Target, an anti-sigma factor antagonist from an unclassified Acidobacteriota bacterium (possibly just one domain of it): MKIDVRVRGGVQILDVEGKITIGRGDVALREAVQQQLAGGATRLLINLKDVSTIDSSGVGELVSAYTTVTNRGGKLKLVNLPPKVNDILQITQLITVFETFNDEEEAIGSF

Starting design, an 82-residue minibinder: SEEEELDRLFIEFVGLMRDRIERRPERDKEEVFREIMEELRRRNPDVSDENFRRHRGFLRRFFDDLFEVLRRIFLAERRRNQ

Folding the sequences together gives this model.
């Protein structure tokens, strides 16, 4: 999993690429979120456009990121959910946890 | 595969968790986890004891994060429906 950070309009955009899965030492999303919060960010947007797959562990990482940001008083939102990511959030009924968007500019404007 | 097994258990786990929390959000967190794992064991006798123990550890982490999220969602829903 590779994560690049962009900043637009006061929003930290995390571009996630590859597989969102838990492996030995794979805490990349959680660490990236915590790093942004430690830097003072309060508005985080996770861009999932280039995520190839997600499993139950990846859903857990998204929930953990959401919880971490929310507990710090921030807001975390998702954009460009691939069908597989959207499907697993729907079947688990966890889609209601997140604000989701299909357009980056719209997501940025929503903060 | 073990990954597919965990995915199946995870989906079932979240369903059980949502049901328990929605019905009685005031219940003790540890009691809820224990009850869900007992039910999950009963529903999945074909999963080996070794794999089930491994999966339990993994599911515990999600439970710790997800429990309070779901509790807040269901409490907010109750307030809107009053």
């Amino acid at each position: 999993m590779k994560i690049d950070v962009r900043v637009r309009g006061g929003v930290q955009i995390l571009d996630v690429e590859g597989k969102i899965t838990i492996g030995r030492g794979d805490v990349a999303l959680r660490e990236a979120v915590q790093q942004q919060l430690a830097g003072g960010a309060t508005r985080l947007l996770i861009n999932l456009k280039d995520v190839s797959t997600i499993d139950s562990s990846g859903v857990g990482e998204l929930v953990s990121a959401y919880t971490t940001v929310t507990n710090r008083g921030g807001k975390l939102k998702l954009v460009n959910l691939p069908p597989k990511v959207n499907d697993i959030l729907q079947i688990t009924q966890l889609i209601t946890v997140f604000e989701t968007f299909n357009d980056e500019e719209e997501a940025i404007g929503s903060f | 595969s073990e990954e597919e097994e965990l995915d199946r258990l995870f989906i079932e786990f979240v369903g059980l968790m949502r049901d328990r929390i929605e019905r009685r959000p005031e219940r003790d967190k540890e009691e809820v986890f224990r009850e869900i794992m007992e039910e999950l064991r009963r529903r999945n006798p074909d999963v080996s004891d070794e794999n089930f123990r491994r999966h339990r550890g993994f599911l515990r982490r999600f439970f710790d994060d997800l429990f309070e999220v779901l509790r807040r969602i269901f409490l907010a829903e109750r307030r809107r429906n009053q």

The target's site is mostly helical: one stretch runs from Ser56 to Thr67, another includes Ile91, Thr92, Leu94, Thr96 and Val97, and loops supply Ile22, Asp55 and Gln93. The binder meets it with helices 1 and 3. Every structure and effect on binding below is computed, not measured. Each round alters the binder, starting from the best design so far, and is compared with that design.

Round 1: after R18F, predicted affinity is much higher, and the change is kept. In helix 1, Arg18 hydrogen-bonds to the target's Gln93, including its backbone. Phe18 gives up those bonds but stays against Gln93 and also reaches Leu94. Covering that leucine with a nonpolar ring is probably worth more than polar bonds that must compete with water.

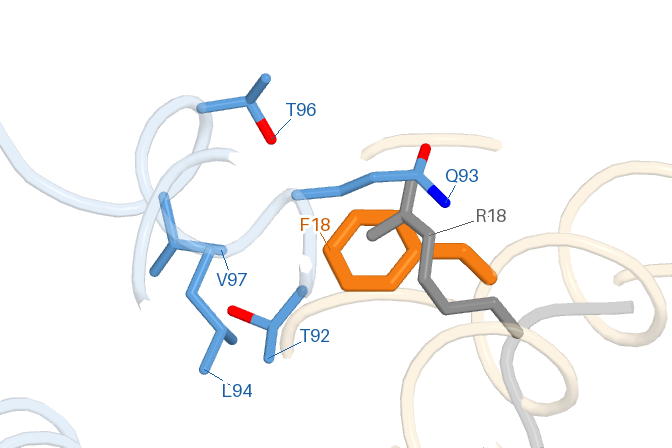
R18F near the target's Gln93 and Leu94, with the old side chain gray, the new one orange and target residues blue. Dashes in these pictures mark polar contacts in a single prediction; a bond that most other predictions lack is treated as absent in the text.

Round 2: given F18Y+F62E, the model expects greatly diminished binding. It can no longer place the binder reliably, so there are no new contacts to read. Phe62, in helix 3, had been lying against the target's Gly60, Val63 and Leu94. A carboxylate should suit that greasy surface poorly, though the new hydroxyl at 18 may share the blame.

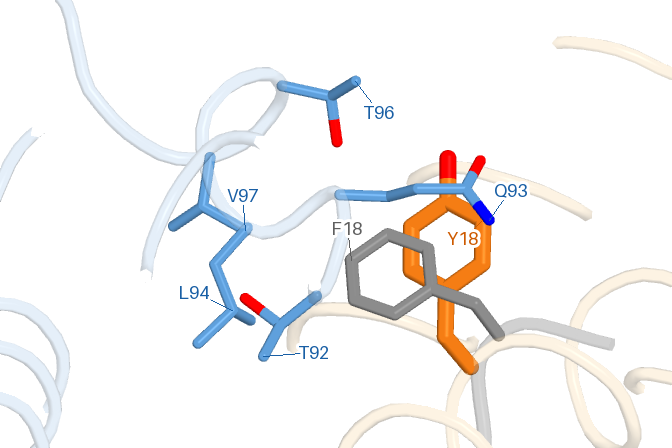
F18Y beside the target's Gln93 and Leu94.

Round 3: with D65P, predicted binding drops sharply. Asp65 in helix 3 touches the target's Ser64 and makes a backbone hydrogen bond with Thr67, whereas proline merely rests against Thr67. Proline also lacks the amide hydrogen a helix needs, so it may distort this one.

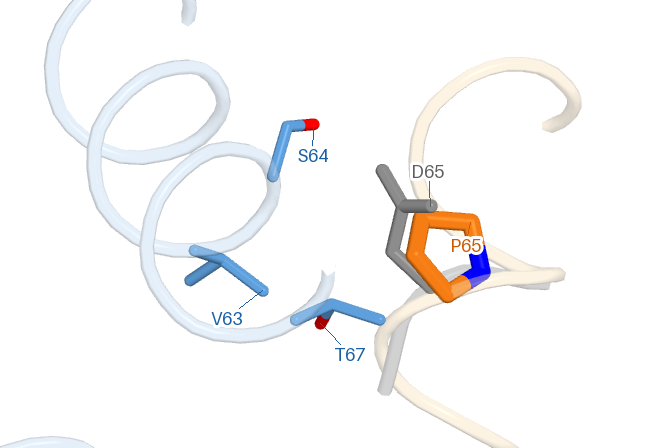
D65P near the target's Val63, Ser64 and Thr67.

Round 4: once V14S+G15R is made, the modelled interaction is strengthened, and both changes carry forward. Val14 sat against the target's Thr92 and Leu94. Ser14 leaves Leu94 but hydrogen-bonds to the backbone of Thr92. Gly15 only grazed the target's Gln93, while Arg15 reaches the backbone of Ile91. Satisfying exposed backbone groups could explain the gain, but this round cannot divide the credit.

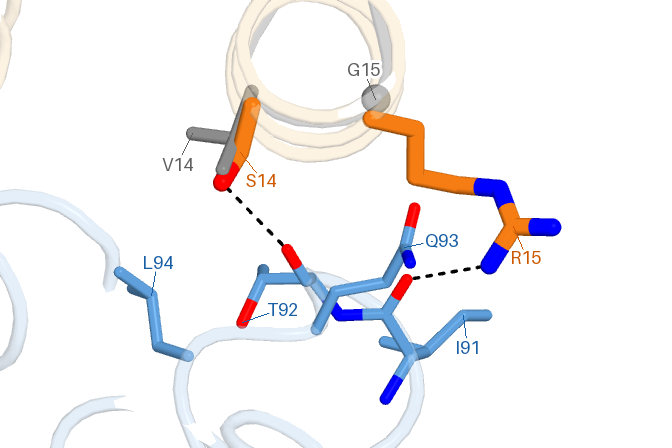
V14S+G15R alongside target residues Ile91 to Leu94.

Round 5: after L66Q, predicted affinity is far lower, and the binder's placement becomes uncertain. Leu66 in helix 3 had nestled among the target's Val63, Leu94 and Val97. Glutamine is of similar size, but these side chains offer its amide no hydrogen-bond partner, which is the likely problem.

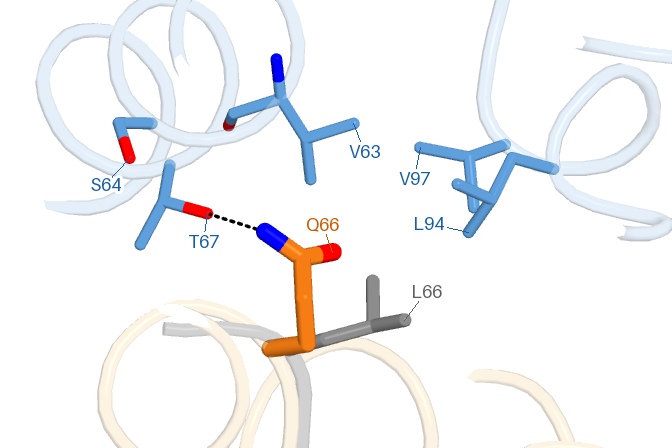
L66Q facing the target's Val63, Leu94 and Val97.

Round 6: given D49E, expected binding is essentially unaltered, and the change is not kept. Neither acid at this helix 3 position makes steady contact with the target, so the extra methylene has little to affect.

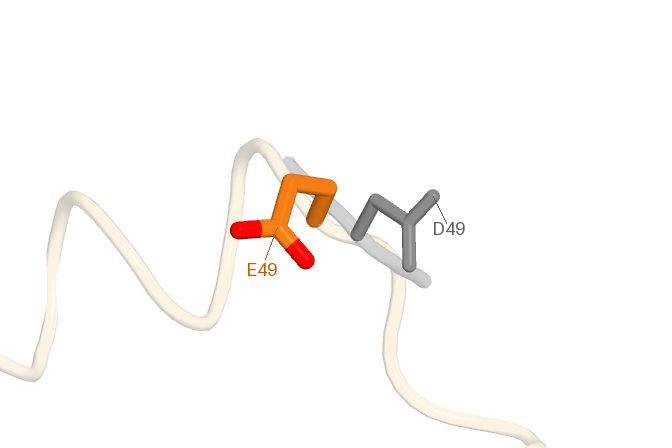
D49E, with no target residue close enough to draw.

Round 7: with S14H, predicted binding falls steeply. His14 touches the target's Thr92 and Leu94, as valine did, but loses serine's bond to the Thr92 backbone. In helix 3, Phe62 comes off Leu94 and Asp65 loses Ser64 and Thr67. I would infer that the ring is too bulky here and shifts the binder.

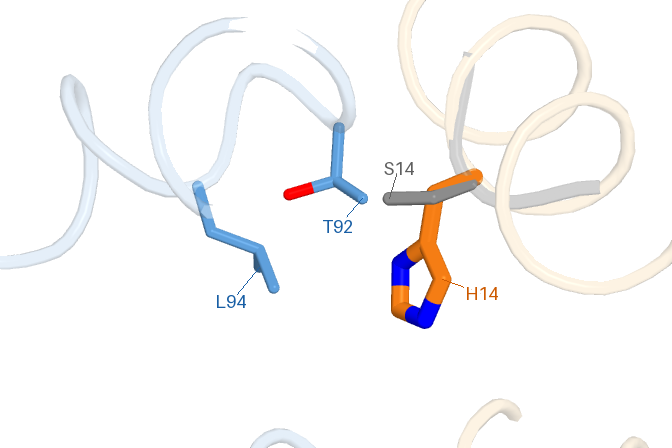
S14H beside the target's Thr92 and Leu94.

Round 8: once E3Q+I73R is made, the computed interaction is stronger, and the pair joins the best design so far. Neither old residue had steady target contact. Now Gln3 in helix 1 lies against the target's Asp55 and hydrogen-bonds to Ser56, while Arg73 in helix 3 bonds to Thr96. Removing a negative charge near Asp55 may help too, though either change could be responsible.

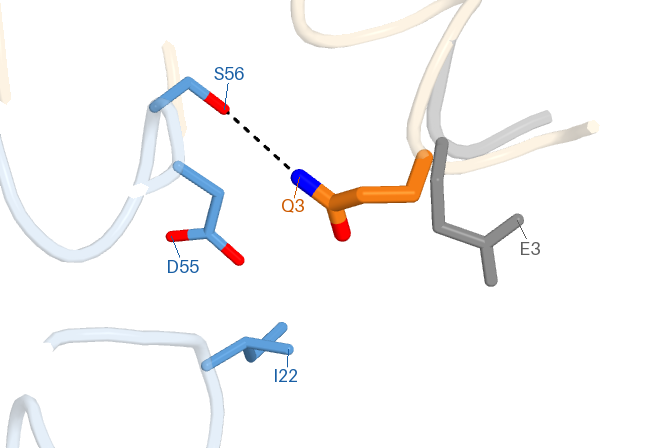
E3Q near the target's Ile22, Asp55 and Ser56.

Round 9: after R15I, predicted affinity is about the same, so Arg15 stays. Isoleucine loses the bond to the target's Ile91 backbone and only brushes Ile91, Thr92 and Gln93. Arginine's bond therefore looks dispensable, although a new bond from the binder's Gln3 to Asp55 may compensate.

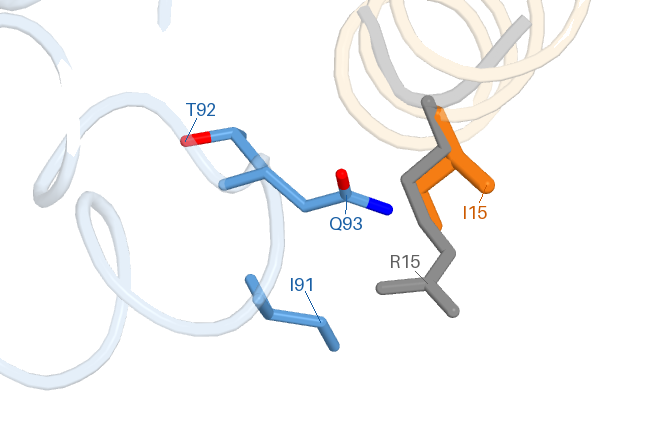
R15I next to the target's Ile91, Thr92 and Gln93.

Round 10: given I11L+L66W, the model expects much weaker binding. In helix 1, Ile11 touches the target's Ile91 and Thr92, but Leu11 keeps only Ile91. Trp66 retains the target's Val63 and Leu94 and adds Tyr66 and Val97. Meanwhile the binder's Ser14 loses its bond to Thr92, and Phe18 leaves Leu94. The large indole may be prying helix 1 away, though Leu11 could also contribute.

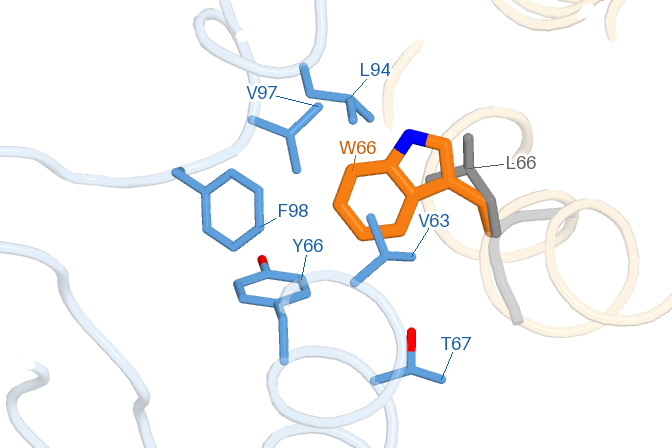
L66W among the target's Val63, Tyr66, Leu94 and Val97.

Round 11: with F58G+L70R, predicted binding goes far down. Both positions are in helix 3. Phe58 covers the target's Ser56 and Ser57, a contact that disappears with glycine, which also tends to loosen helices. Leu70 only skimmed the target's Val97. Arg70 bonds to Thr96, but Arg73 loses that same partner, so the bond is merely traded. Either change could be costly.

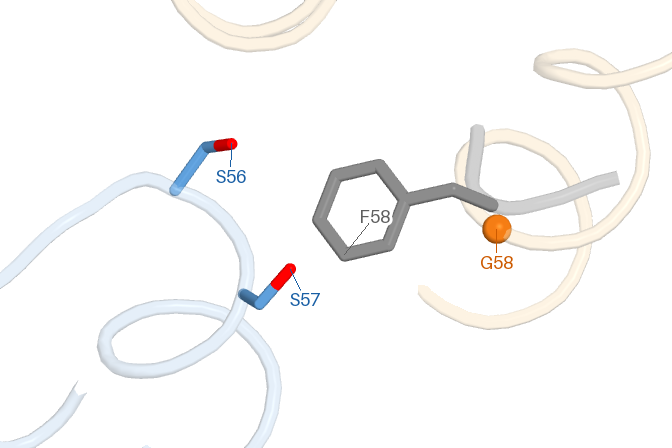
F58G opposite the target's Ser56 and Ser57.

Round 12: once I11V+F18Y is made, the modelled interaction is badly undermined. The shorter Val11 holds the target's Ile91 but not Thr92. Tyr18 stays on Gln93 and hydrogen-bonds to Thr96, yet lets go of Leu94. The new bond apparently cannot repay the lost packing, though the two changes are not separated.

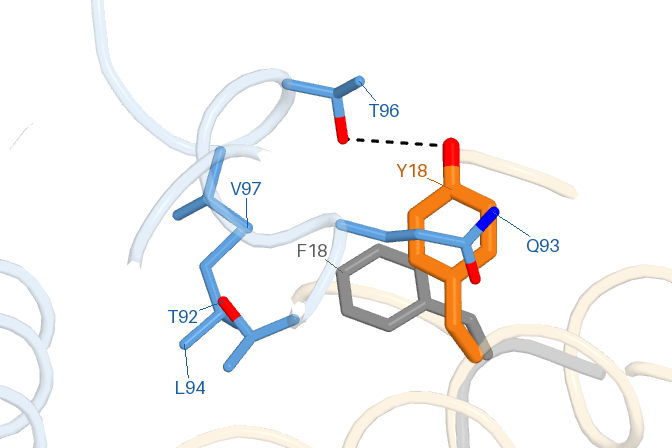
F18Y near the target's Gln93, Leu94 and Thr96.

Round 13: after R73K, predicted affinity is about level, and Arg73 remains. Lysine keeps the positive charge but makes only glancing contact with the target's Thr96, so arginine's hydrogen bond there seems to matter little.

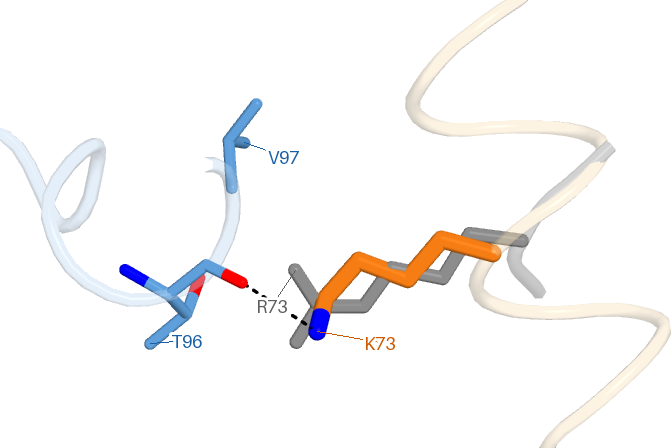
R73K beside the target's Thr96 and Val97.

Round 14: given I11L+F18L, expected binding is greatly diminished. Leu11 again loses the target's Thr92. Leu18 touches Gln93 and Leu94 just as phenylalanine does, but the binder's Asp65 and Arg73 lose their bonds to Thr67 and Thr96. The flat ring at 18, isoleucine's branching at 11, or both may be needed to seat the binder.

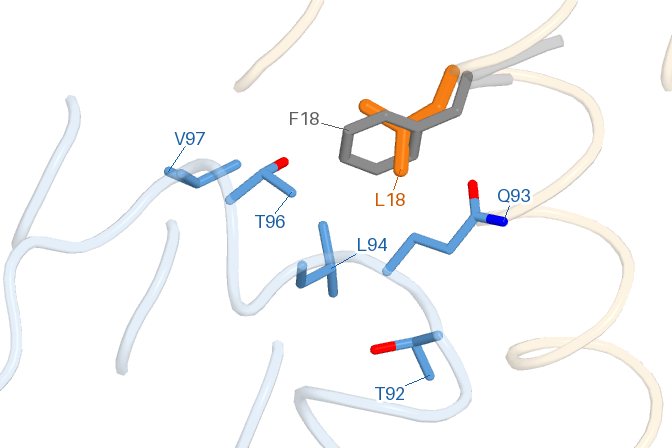
F18L against the target's Gln93 and Leu94.

Round 15: with D7K, predicted binding stays roughly put, and the change is not adopted. Asp7 in helix 1 hydrogen-bonds to the target's Ser56, including its backbone, while Lys7 only skirts Ser56 and Ile88. Gln3 loses its contacts too. Those losses may be offset by new packing of the binder's Leu6 against Ser56 and Ile11 against Ile88, or by a charge better suited to the target's nearby Asp55.

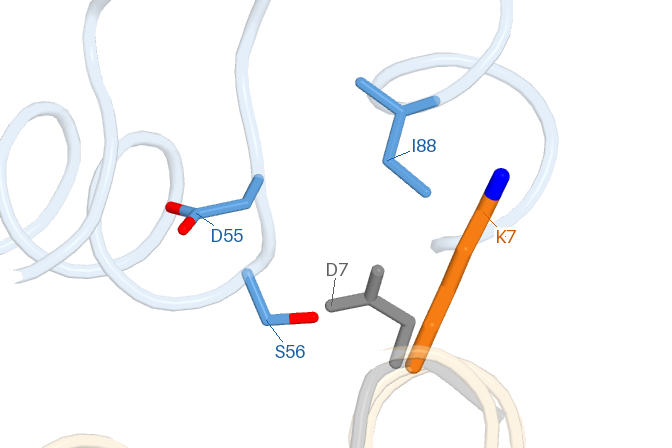
D7K near the target's Asp55, Ser56 and Ile88.

Round 16: once F58Y+R73L is made, the computed interaction is weakened. Tyr58 keeps the ring's contacts with the target's Ser56 and Ser57 and adds a bond to the Ser56 backbone. Leu73 loses Thr96. Since lysine gave up that bond harmlessly, the cost may lie in a greasy side chain at 73 or in accommodating the hydroxyl at 58.

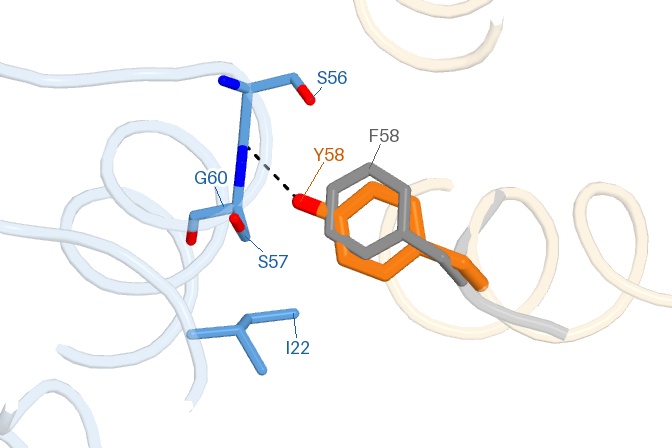
F58Y near the target's Ile22, Ser56, Ser57 and Gly60.

Round 17: after L70N, predicted affinity is much lower. Both residues make only marginal contact with the target's Val97, and although the binder's Val69 slips off the target's Tyr66, the contacts hardly explain so large a drop. Leu70 may support the binder's own fold, and asparagine is a poor helix former.

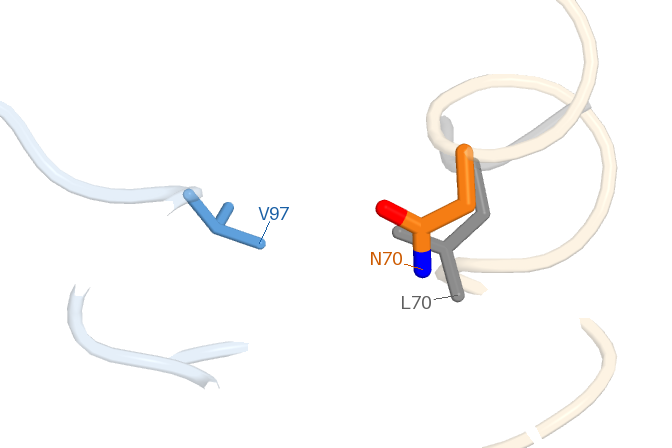
L70N near the target's Val97.

Round 18: given Q3H+S14H, the model expects far weaker binding. His3 loses glutamine's bond to the target's Ser56 and sits loosely by Ile22 and Asp55. His14 again forfeits the Thr92 backbone bond, and the binder's Phe62 comes off Val63 and Leu94. S14H alone produced a large drop, so it could account for this one.

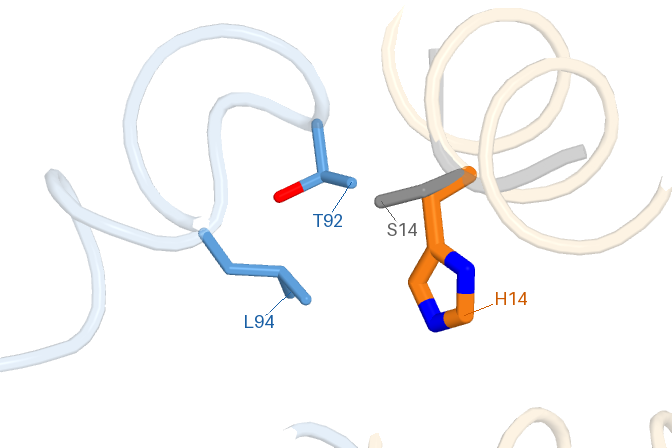
S14H with the target's Thr92 and Leu94.

The best design overall is the one from round 8, carrying E3Q+V14S+G15R+R18F+I73R. Its interface is modelled with confidence, and its predicted binding is far better than the starting design's.

Final sequence: SEQEELDRLFIEFSRLMFDRIERRPERDKEEVFREIMEELRRRNPDVSDENFRRHRGFLRRFFDDLFEVLRRRFLAERRRNQ

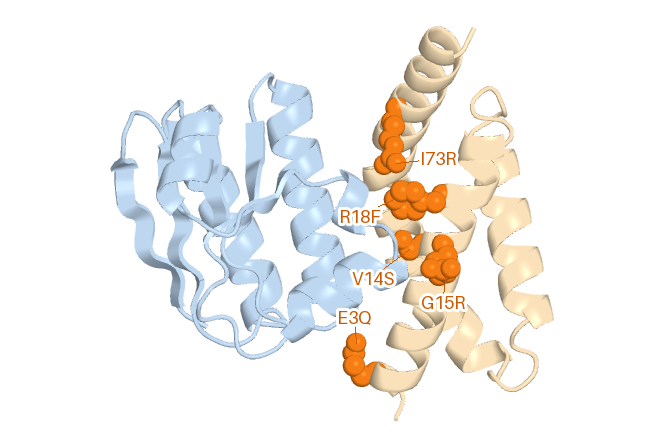
The final complex, with the target pale blue, the binder pale orange and side chains that differ from the start as orange spheres.

For this target, the predictions favor a nonpolar core over its Val63 and Leu94, supplied by the binder's Phe18, Phe62 and Leu66. Phe18 is the clearest single gain, and glutamine at 66 is a clear loss. Around that core, they favor keeping Ile11 against the target's Ile91 and Thr92 and Phe58 over Ser56 and Ser57, though alternatives at 11, 58 and 62 were only tried in pairs. The binder's Phe10 also touches the target's Ser56, Val59 and Thr92, but was never varied.

Binder position 14 appears to need a small side chain, with serine able to bond to the target's Thr92 backbone. Leu70 is worth keeping despite its slight contact. The rim is more forgiving: the best design has Gln3, Asp7, Arg15 and Arg73, but the last three can each be replaced with little predicted effect. The models argue against polar groups in the core, bulk at 14, proline at 65, and trading snug packing for an extra hydrogen bond.